# Editing a minibinder against acyl carrier protein

The target is acyl carrier protein from Alphaproteobacteria.

Target sequence: MLGKISEIIVDVLDLDDLSPESITRETTADDVEGWDSLQHVRILTSIERSFGFRFASDEIAELRDVGELVDRVATKIA

Starting binder: SNLILPFFFKVQGPTEPLVRIELPMPPMSDAELDRFFDKAEVEHRRFVELVKRRLKDKIRNARTEADLDELRRDVAELGKEFKRRLQEIANQ

Folding the sequences together gives this model.
Amino acid sequence: MLGKISEIIVDVLDLDDLSPESITRETTADDVEGWDSLQHVRILTSIERSFGFRFASDEIAELRDVGELVDRVATKIA
Amino acid sequence: SNLILPFFFKVQGPTEPLVRIELPMPPMSDAELDRFFDKAEVEHRRFVELVKRRLKDKIRNARTEADLDELRRDVAELGKEFKRRLQEIANQ
């Protein structure tokens, strides 16, 4: 789960120096250059399309790190 | 479907968004949505810089919930033009 989500994050952010392996459950948006509010929504939209579900509007703002994101996706598709 | 842009600025420890911009979105293909985000990025950068420039001292000095409420109102006011421009892009 973490690996697939990390690949989506790296793909959306399109950063030359960022690899999926560098992303951990403790990684926050503040830790990653270019992960601003717009890119946050772009990442979540890509996840929705990849896994076939929709985030609720209040979920978008509550995700504090990649670990919470991974756990929320796992819950949505279980 | 609606696009929600939660707007975060680092203020003395808060983790909640200062403002949410809700944008009704027409149905879009993956390619259309990618084009929307590419164009929206320019407007988003302009908005971020405007907020930083106009509200620099308030952002730095905010300490109380009343300070944050004032910031939320100020950011929301500045965000009206940004929302309008995003809506134009979405309808192209």
């Amino acid at each position: 789960m973490l690996g697939k989500i990390s690949e989506i994050i790296v793909d959306v952010l399109d950063l030359d120096d960022l690899s999926p392996e560098s992303i951990t459950r403790e990684t926050t948006a503040d830790d990653v250059e270019g992960w601003d509010s717009l890119q946050h929504v772009r990442i979540l939209t890509s996840i929705e399309r990849s896994f076939g579900f929709r985030f609720a509007s209040d979920e978008i703002a509550e995700l504090r790190d990649v670990g919470e994101l991974v756990d929320r996706v796992a819950t949505k598709i279980a | 479907s609606n696009l929600i842009l939660p707007f975060f600025f680092k203020v003395q420890g808060p983790t909640e968004p200062l403002v949410r911009i809700e944008l009704p979105m027409p149905p879009m293909s993956d390619a259309e949505l990618d084009r929307f985000f590419d164009k929206a990025e320019v407007e988003h950068r302009r908005f971020v810089e405007l907020v930083k420039r106009r509200l620099k001292d308030k952002i730095r000095n905010a300490r109380t919930e009343a300070d944050l409420d004032e910031l939320r109102r100020d950011v929301a006011e500045l965000g009206k033009e940004f929302k309008r421009r995003l809506q134009e892009i979405a309808n192209q």

Every structure and binding effect described here is predicted by computation, not measured.

## Asp30 to Ala

Binder Asp30, in the first helix, forms a salt bridge with target Arg49. Changing it to Ala is predicted to leave an equally good binder, so the starting design remains the incumbent, the best so far. Ala only grazes Arg49, but binder Asp34 gains a salt bridge to target Arg42, which may compensate.

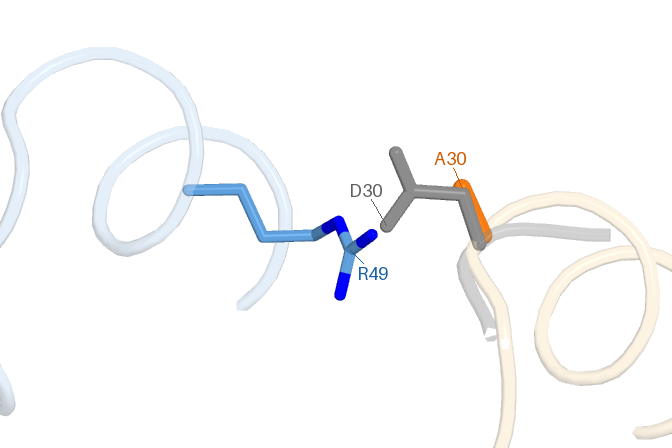
Asp30 to Ala beside target Arg49, with the old side chain gray, the new one orange and target residues blue. The close-ups each come from a single predicted structure, whose polar contacts are dashed; a bond that most other predictions lack is treated as absent in the text.

## Ala40 to Met

Binder Ala40, in the same helix, rests against target Leu38. Met, placed here, yields a looser predicted binder and is dropped. The candidate has no reliable docked structure, though a long side chain plausibly crowds a spot that suits a methyl group.

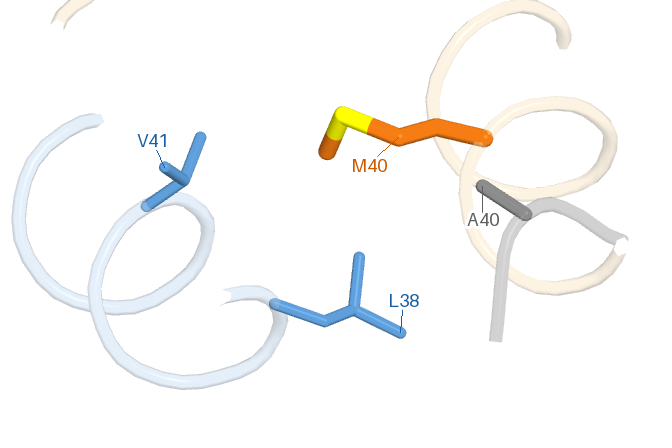
Ala40 to Met with target Leu38 and Val41.

## Arg20 to Glu and Ala40 to Pro

Binder Arg20, on the second strand, brushes target Ala61, while Ala40 meets target Leu38. Incorporating both edits is expected to reduce affinity sharply, and the incumbent stays. The binder's placement becomes uncertain. Proline can disrupt a helix, but the charge reversal may also contribute.

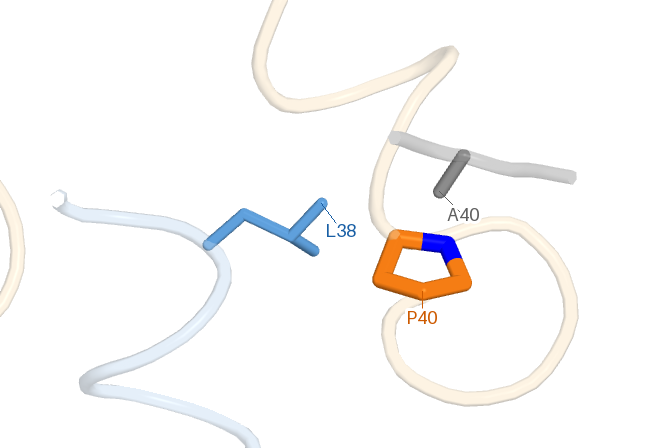
Ala40 to Pro beside target Leu38.

## Phe37 to Glu

Binder Phe37, in the first helix, lies across target Leu38, Val41 and Arg42. With Glu here, the modelled interaction is strongly disfavoured, and the edit is discarded. No dependable pose emerges. Glu could in principle pair with Arg42, but losing the ring and putting charge against nonpolar side chains probably costs far more.

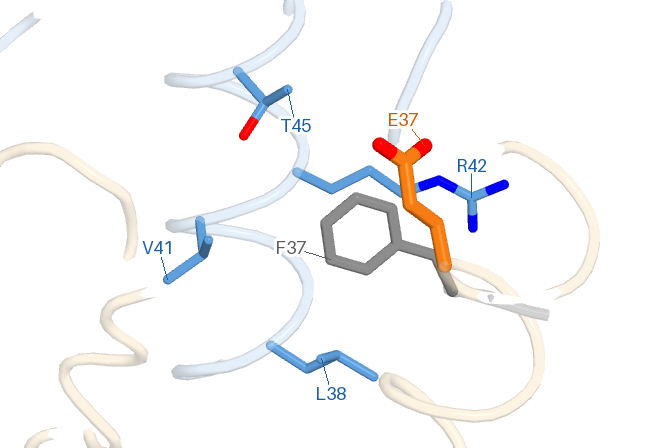
Phe37 to Glu, laid onto the earlier pose, with target Leu38, Val41, Arg42 and Thr45.

## Leu5 to Phe

Binder Leu5, on the first strand, touches target Leu38 and Val41. Phe leaves the binder predicted to be stronger, and this candidate becomes the incumbent. The ring keeps both partners and reaches target Ser37, likely covering the patch more fully. Nearby, binder His44 gains a hydrogen bond to the Leu38 backbone, while Ala40 loses touch with that residue.

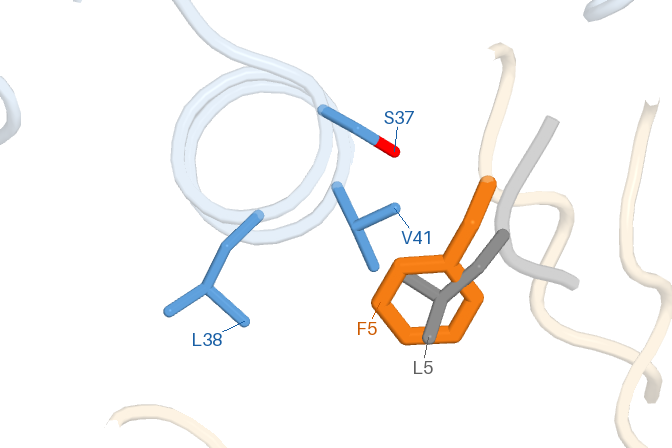
Leu5 to Phe with target Ser37, Leu38 and Val41.

## Ala62 to Val

Binder Ala62 sits in a loop with no lasting target contact. Val yields a binder computed to match the incumbent and is not kept. It makes no steady contact either, so the extra bulk apparently adds nothing.

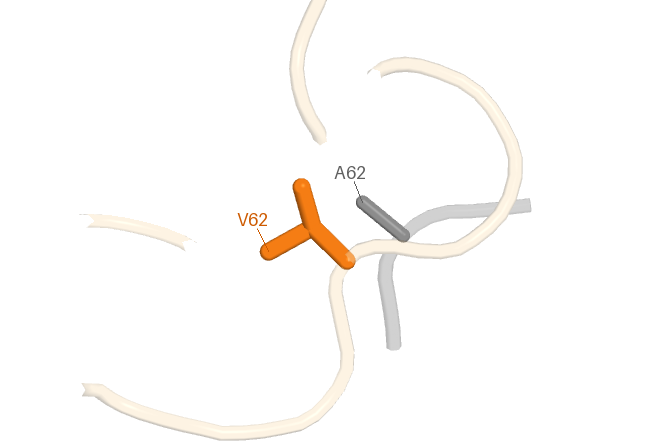
Ala62 to Val, with no target residue close enough to draw.

## Arg85 to Lys

Binder Arg85, in the second helix, does not engage the target. Incorporating Lys is not expected to alter affinity, and the incumbent stands. Lys preserves the charge and also stays off the interface, which likely explains the tie.

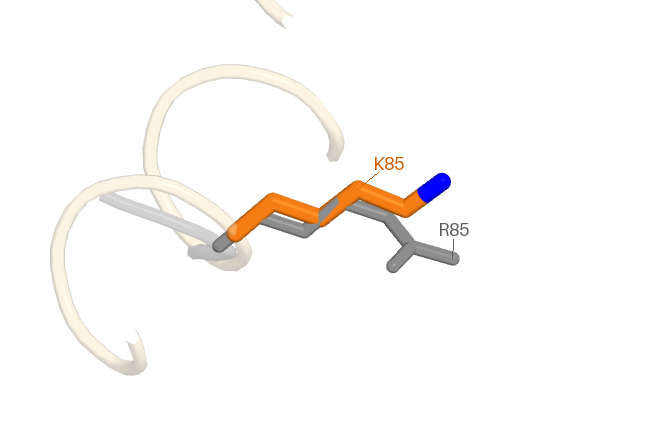
Arg85 to Lys, with no target residue within drawing range.

## Pro6 to Tyr

Binder Pro6, on the first strand, touches target His40 and makes a backbone hydrogen bond to target Ser37. Under the Tyr variant, the predicted interaction is essentially unaffected, so Pro stays. Tyr keeps the Ser37 bond, hydrogen-bonds to the backbone of target Ser57, and trades His40 for Ile60 and Ala61. The gains and losses seem to balance.

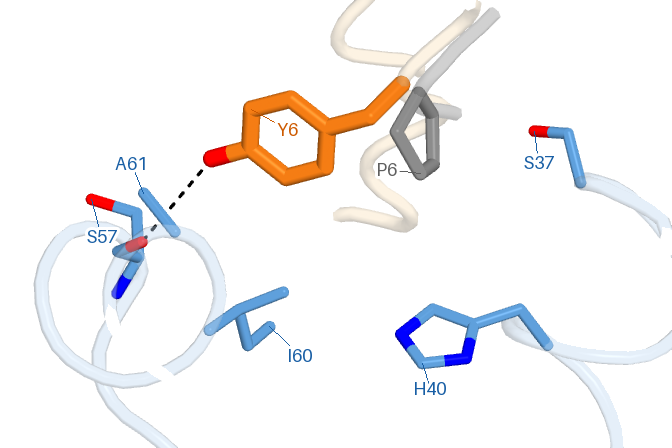
Pro6 to Tyr among target Ser37, His40, Ser57, Ile60 and Ala61.

## Pro17 to Gln and Arg20 to Ile

On the binder's second strand, Pro17 has no steady partner and Arg20 now leans on target Ala61. Together the edits leave a much stronger predicted binder, the new incumbent.

Gln17 only skims Ala61, and Ile20 has no lasting contact. The first strand shifts, however: binder Ser1 and Asn2 gain hydrogen bonds to target Arg54, and Pro6 exchanges target Ser37 and His40 for Ile60. Removing a proline and adding strand-favouring Ile may improve the sheet's shape, but neither edit can be credited alone.

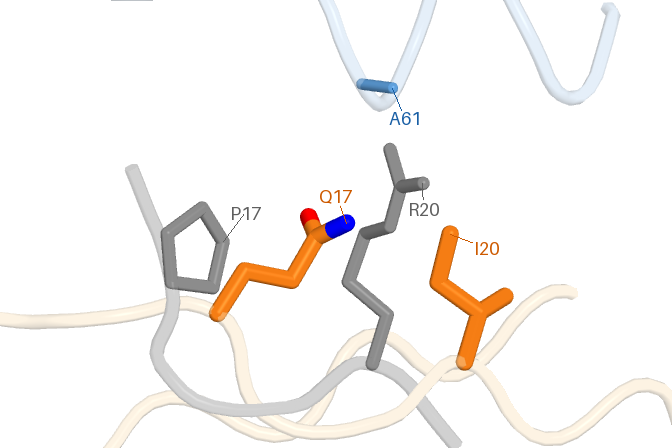
Pro17 to Gln and Arg20 to Ile, with target Ala61.

## Phe5 to Ile and His44 to Trp

Binder Phe5 covers target Ser37, Leu38 and Val41, while His44, in the first helix, meets target Asp36 and Leu38. Applied together, the edits yield a far looser binder in the prediction and are dropped. Ile5 retains only Val41. Trp44 hydrogen-bonds to Asp36 and touches Ser37 and Leu38, but binder Phe8 loses target His40. Reduced coverage at position 5, crowding by Trp, or both could be responsible.

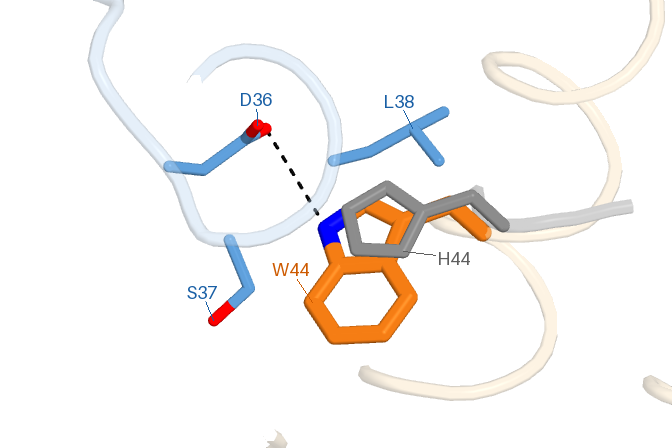
His44 to Trp with target Asp36, Ser37 and Leu38.

## Asp34 to Ala

Binder Asp34, in the first helix, makes only glancing contact with target Arg42 in this incumbent. Incorporating Ala is predicted to reduce affinity greatly, so Asp stays. Ala loses that contact, binder Phe5 slips off target Ser37 and Leu38, and Phe8 loses its backbone bond to Ser37. Even loose attraction to Arg42 may help hold the binder in position.

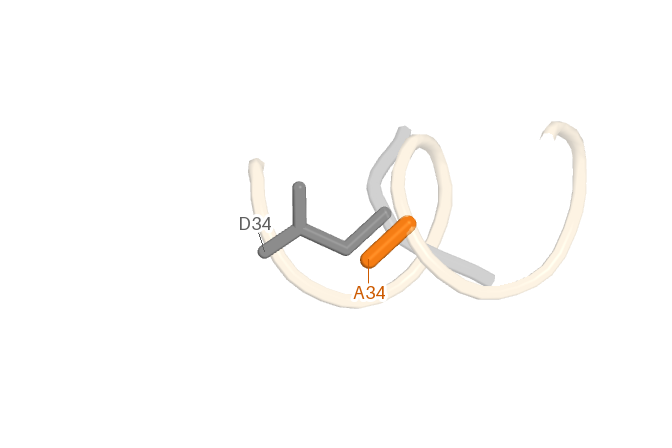
Asp34 to Ala, with no target residue near enough to show.

## Asp74 to Gly

Binder Asp74, in the second helix, has no steady target contact. Under the Gly variant, the computed interaction is favoured, and the candidate becomes the incumbent. Gly contacts nothing on the target either. Elsewhere, binder Lys10 gains a salt bridge to target Asp30, Thr15 loses its hydrogen bond there, and Glu16 brings a like charge close. Binder Leu18 also reaches target Ala61. Removing an acid might help against this acidic target, but the contacts do not explain how the edit acts.

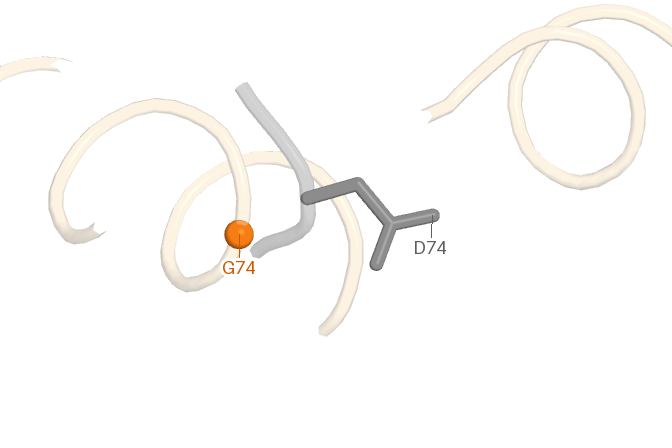
Asp74 to Gly, with no target residue close enough to appear.

## Asp30 to Tyr

Binder Asp30 still pairs with target Arg49. Tyr is predicted to leave a much weaker binder and is not carried forward. The ring rests on Arg49 without a salt bridge, and the first strand loses backbone bonds to target Arg54 and Ser37. Since Ala was tolerated earlier, lost charge alone is an incomplete explanation: bulk may matter, or this incumbent may depend more on the bridge.

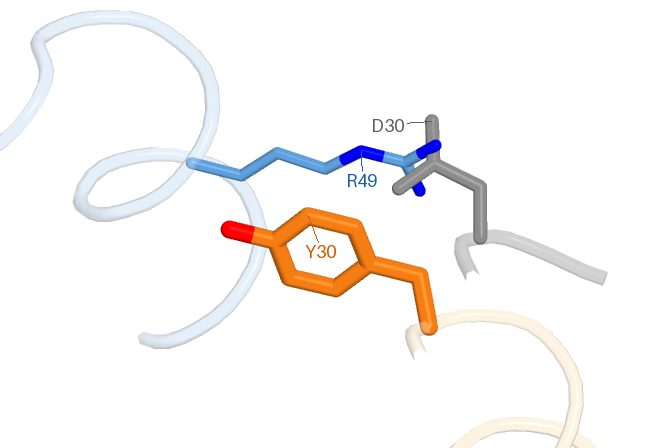
Asp30 to Tyr beside target Arg49.

## Phe5 to Leu

Binder Phe5 spans target Ser37, Leu38 and Val41. Restoring Leu yields a looser modelled binder, so Phe remains. Leu holds only Val41, although binder Ala40 regains Leu38. This agrees with the earlier edits here and suggests that the ring's breadth matters.

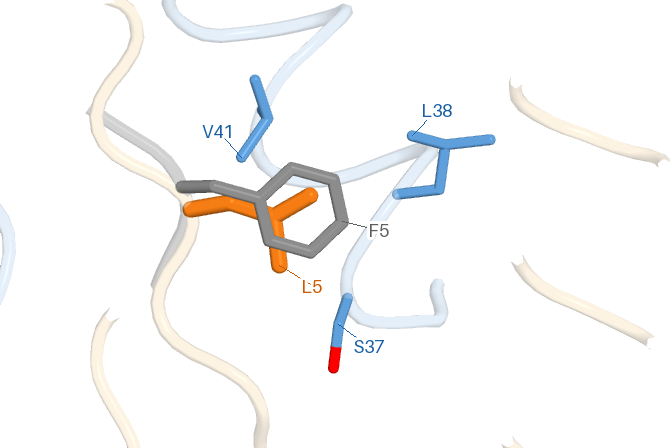
Phe5 to Leu with target Ser37, Leu38 and Val41.

## Leu18 to Ile

Binder Leu18, on the second strand, sits against target Ala61. Incorporating Ile leaves predicted affinity about the same, and the incumbent is retained. Ile makes the same contact, so either nonpolar shape seems adequate.

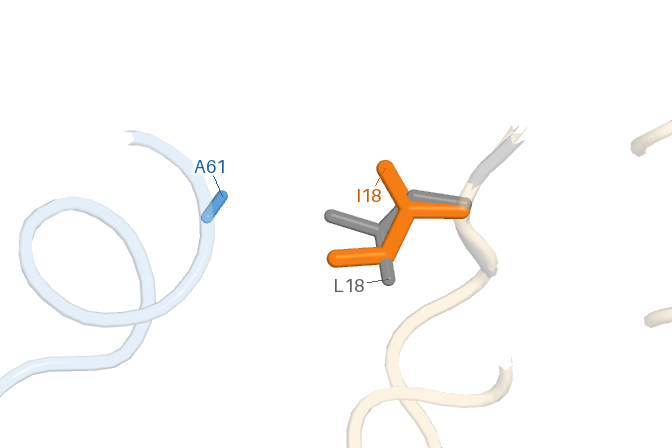
Leu18 to Ile beside target Ala61.

## Leu33 to Ile and Glu41 to Pro

In the binder's first helix, Leu33 contacts target Thr45 and Arg49, and Glu41 contacts target Leu38. Under this variant, the predicted interaction is heavily disfavoured, and both edits are dropped. The complex cannot be modelled with confidence. Proline probably distorts the helix, though Ile, branched near the backbone, may also fit poorly.

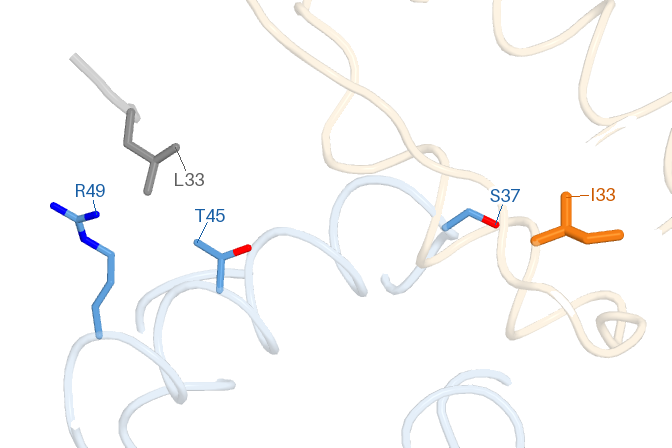
Leu33 to Ile, laid onto the earlier pose, with target Ser37, Thr45 and Arg49.

## Phe8 to Trp

Binder Phe8, on the first strand, lies against target His40 while its backbone hydrogen-bonds to target Ser37. Trp leaves a far weaker binder in the prediction, so Phe stays. His40 contact survives, but the backbone bond goes, as do Phe5's contacts with Ser37 and Leu38 and the salt bridge that binder Asp34 now makes with target Arg42. The larger ring likely pushes the strand out of position.

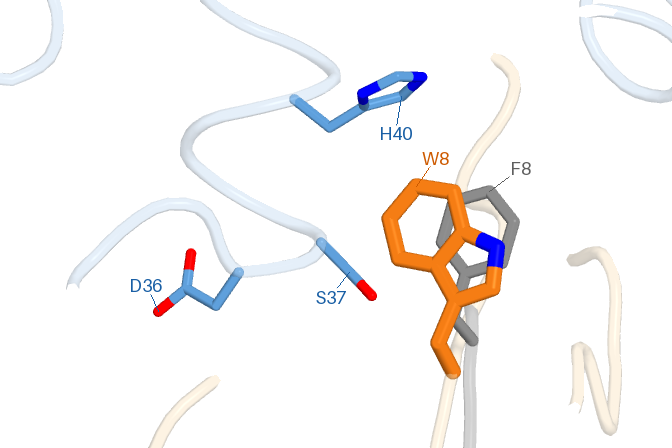
Phe8 to Trp with target Asp36, Ser37 and His40.

## Ser29 to Gly

Binder Ser29, in the loop just before the first helix, lightly touches target Arg49. Gly yields a much looser predicted binder and is discarded. That contact disappears, binder Asn2 loses its bond to target Arg54, and Phe5 leaves target Ser37 and Leu38. Serine often caps the start of a helix, so its hydroxyl may be steadying the binder's own structure.

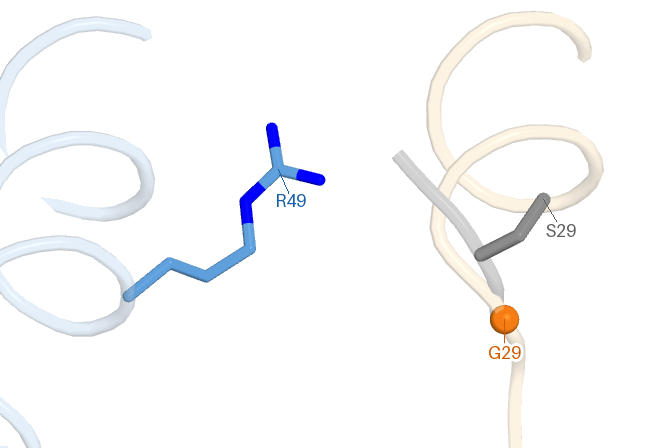
Ser29 to Gly near target Arg49.

## Lys10 to Ser and Ser29 to Ala

Binder Lys10, on the first strand, forms a salt bridge with target Asp30, and Ser29 grazes target Arg49. Incorporating both edits is expected to reduce affinity severely, and the incumbent holds. Neither new residue keeps a steady contact. Binder Asp34 gains a bridge to Arg49, but backbone bonds to target Arg54 and Ser37 are lost. The missing Lys charge, the missing helix cap, or both may be the cause.

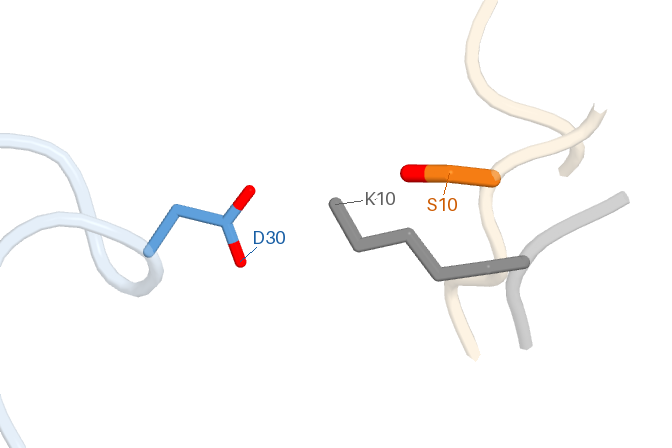
Lys10 to Ser beside target Asp30.

## The final design

The best design carries Leu5 to Phe, Pro17 to Gln, Arg20 to Ile and Asp74 to Gly. It is predicted to bind far better than the starting design, with a confidently modelled interface.

Final sequence: SNLIFPFFFKVQGPTEQLVIIELPMPPMSDAELDRFFDKAEVEHRRFVELVKRRLKDKIRNARTEADLDELRRGVAELGKEFKRRLQEIANQ

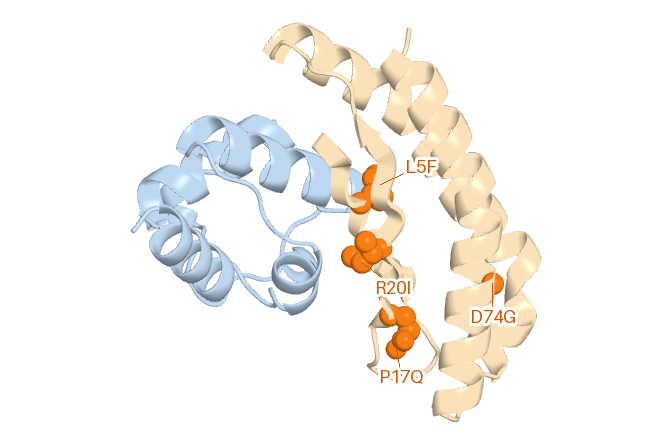
The whole final complex, with the target pale blue, the binder pale orange and side chains that differ from the start as orange spheres.

## What this target wants

The predictions favour aromatic cover over target Leu38 and Val41, supplied by binder Phe5 and Phe37. Beside them, Phe8 suits target His40 better than Trp does, and a small residue appears preferable at binder position 40. Backbone hydrogen bonds tie the first strand to target Ser37 and Arg54. Binder positions 6 and 18, near target Ile60 and Ala61, allow some variation.

Around this core, the modelled interface pairs opposite charges: binder Asp34 and Asp38 with target Arg42, binder Asp30 with target Arg49, and binder Lys10 with target Asp30. Of these, Asp34 has the clearest support from a single edit. The predictions also favour keeping Ser29 and combining Gln17 with Ile20, although all three make little or no direct contact.

They disfavour an acid at binder position 37, smaller aliphatic side chains at 5, and bulkier ones at 8, 30 or 40. Proline within the first helix is also best avoided, though it was only tried alongside other edits.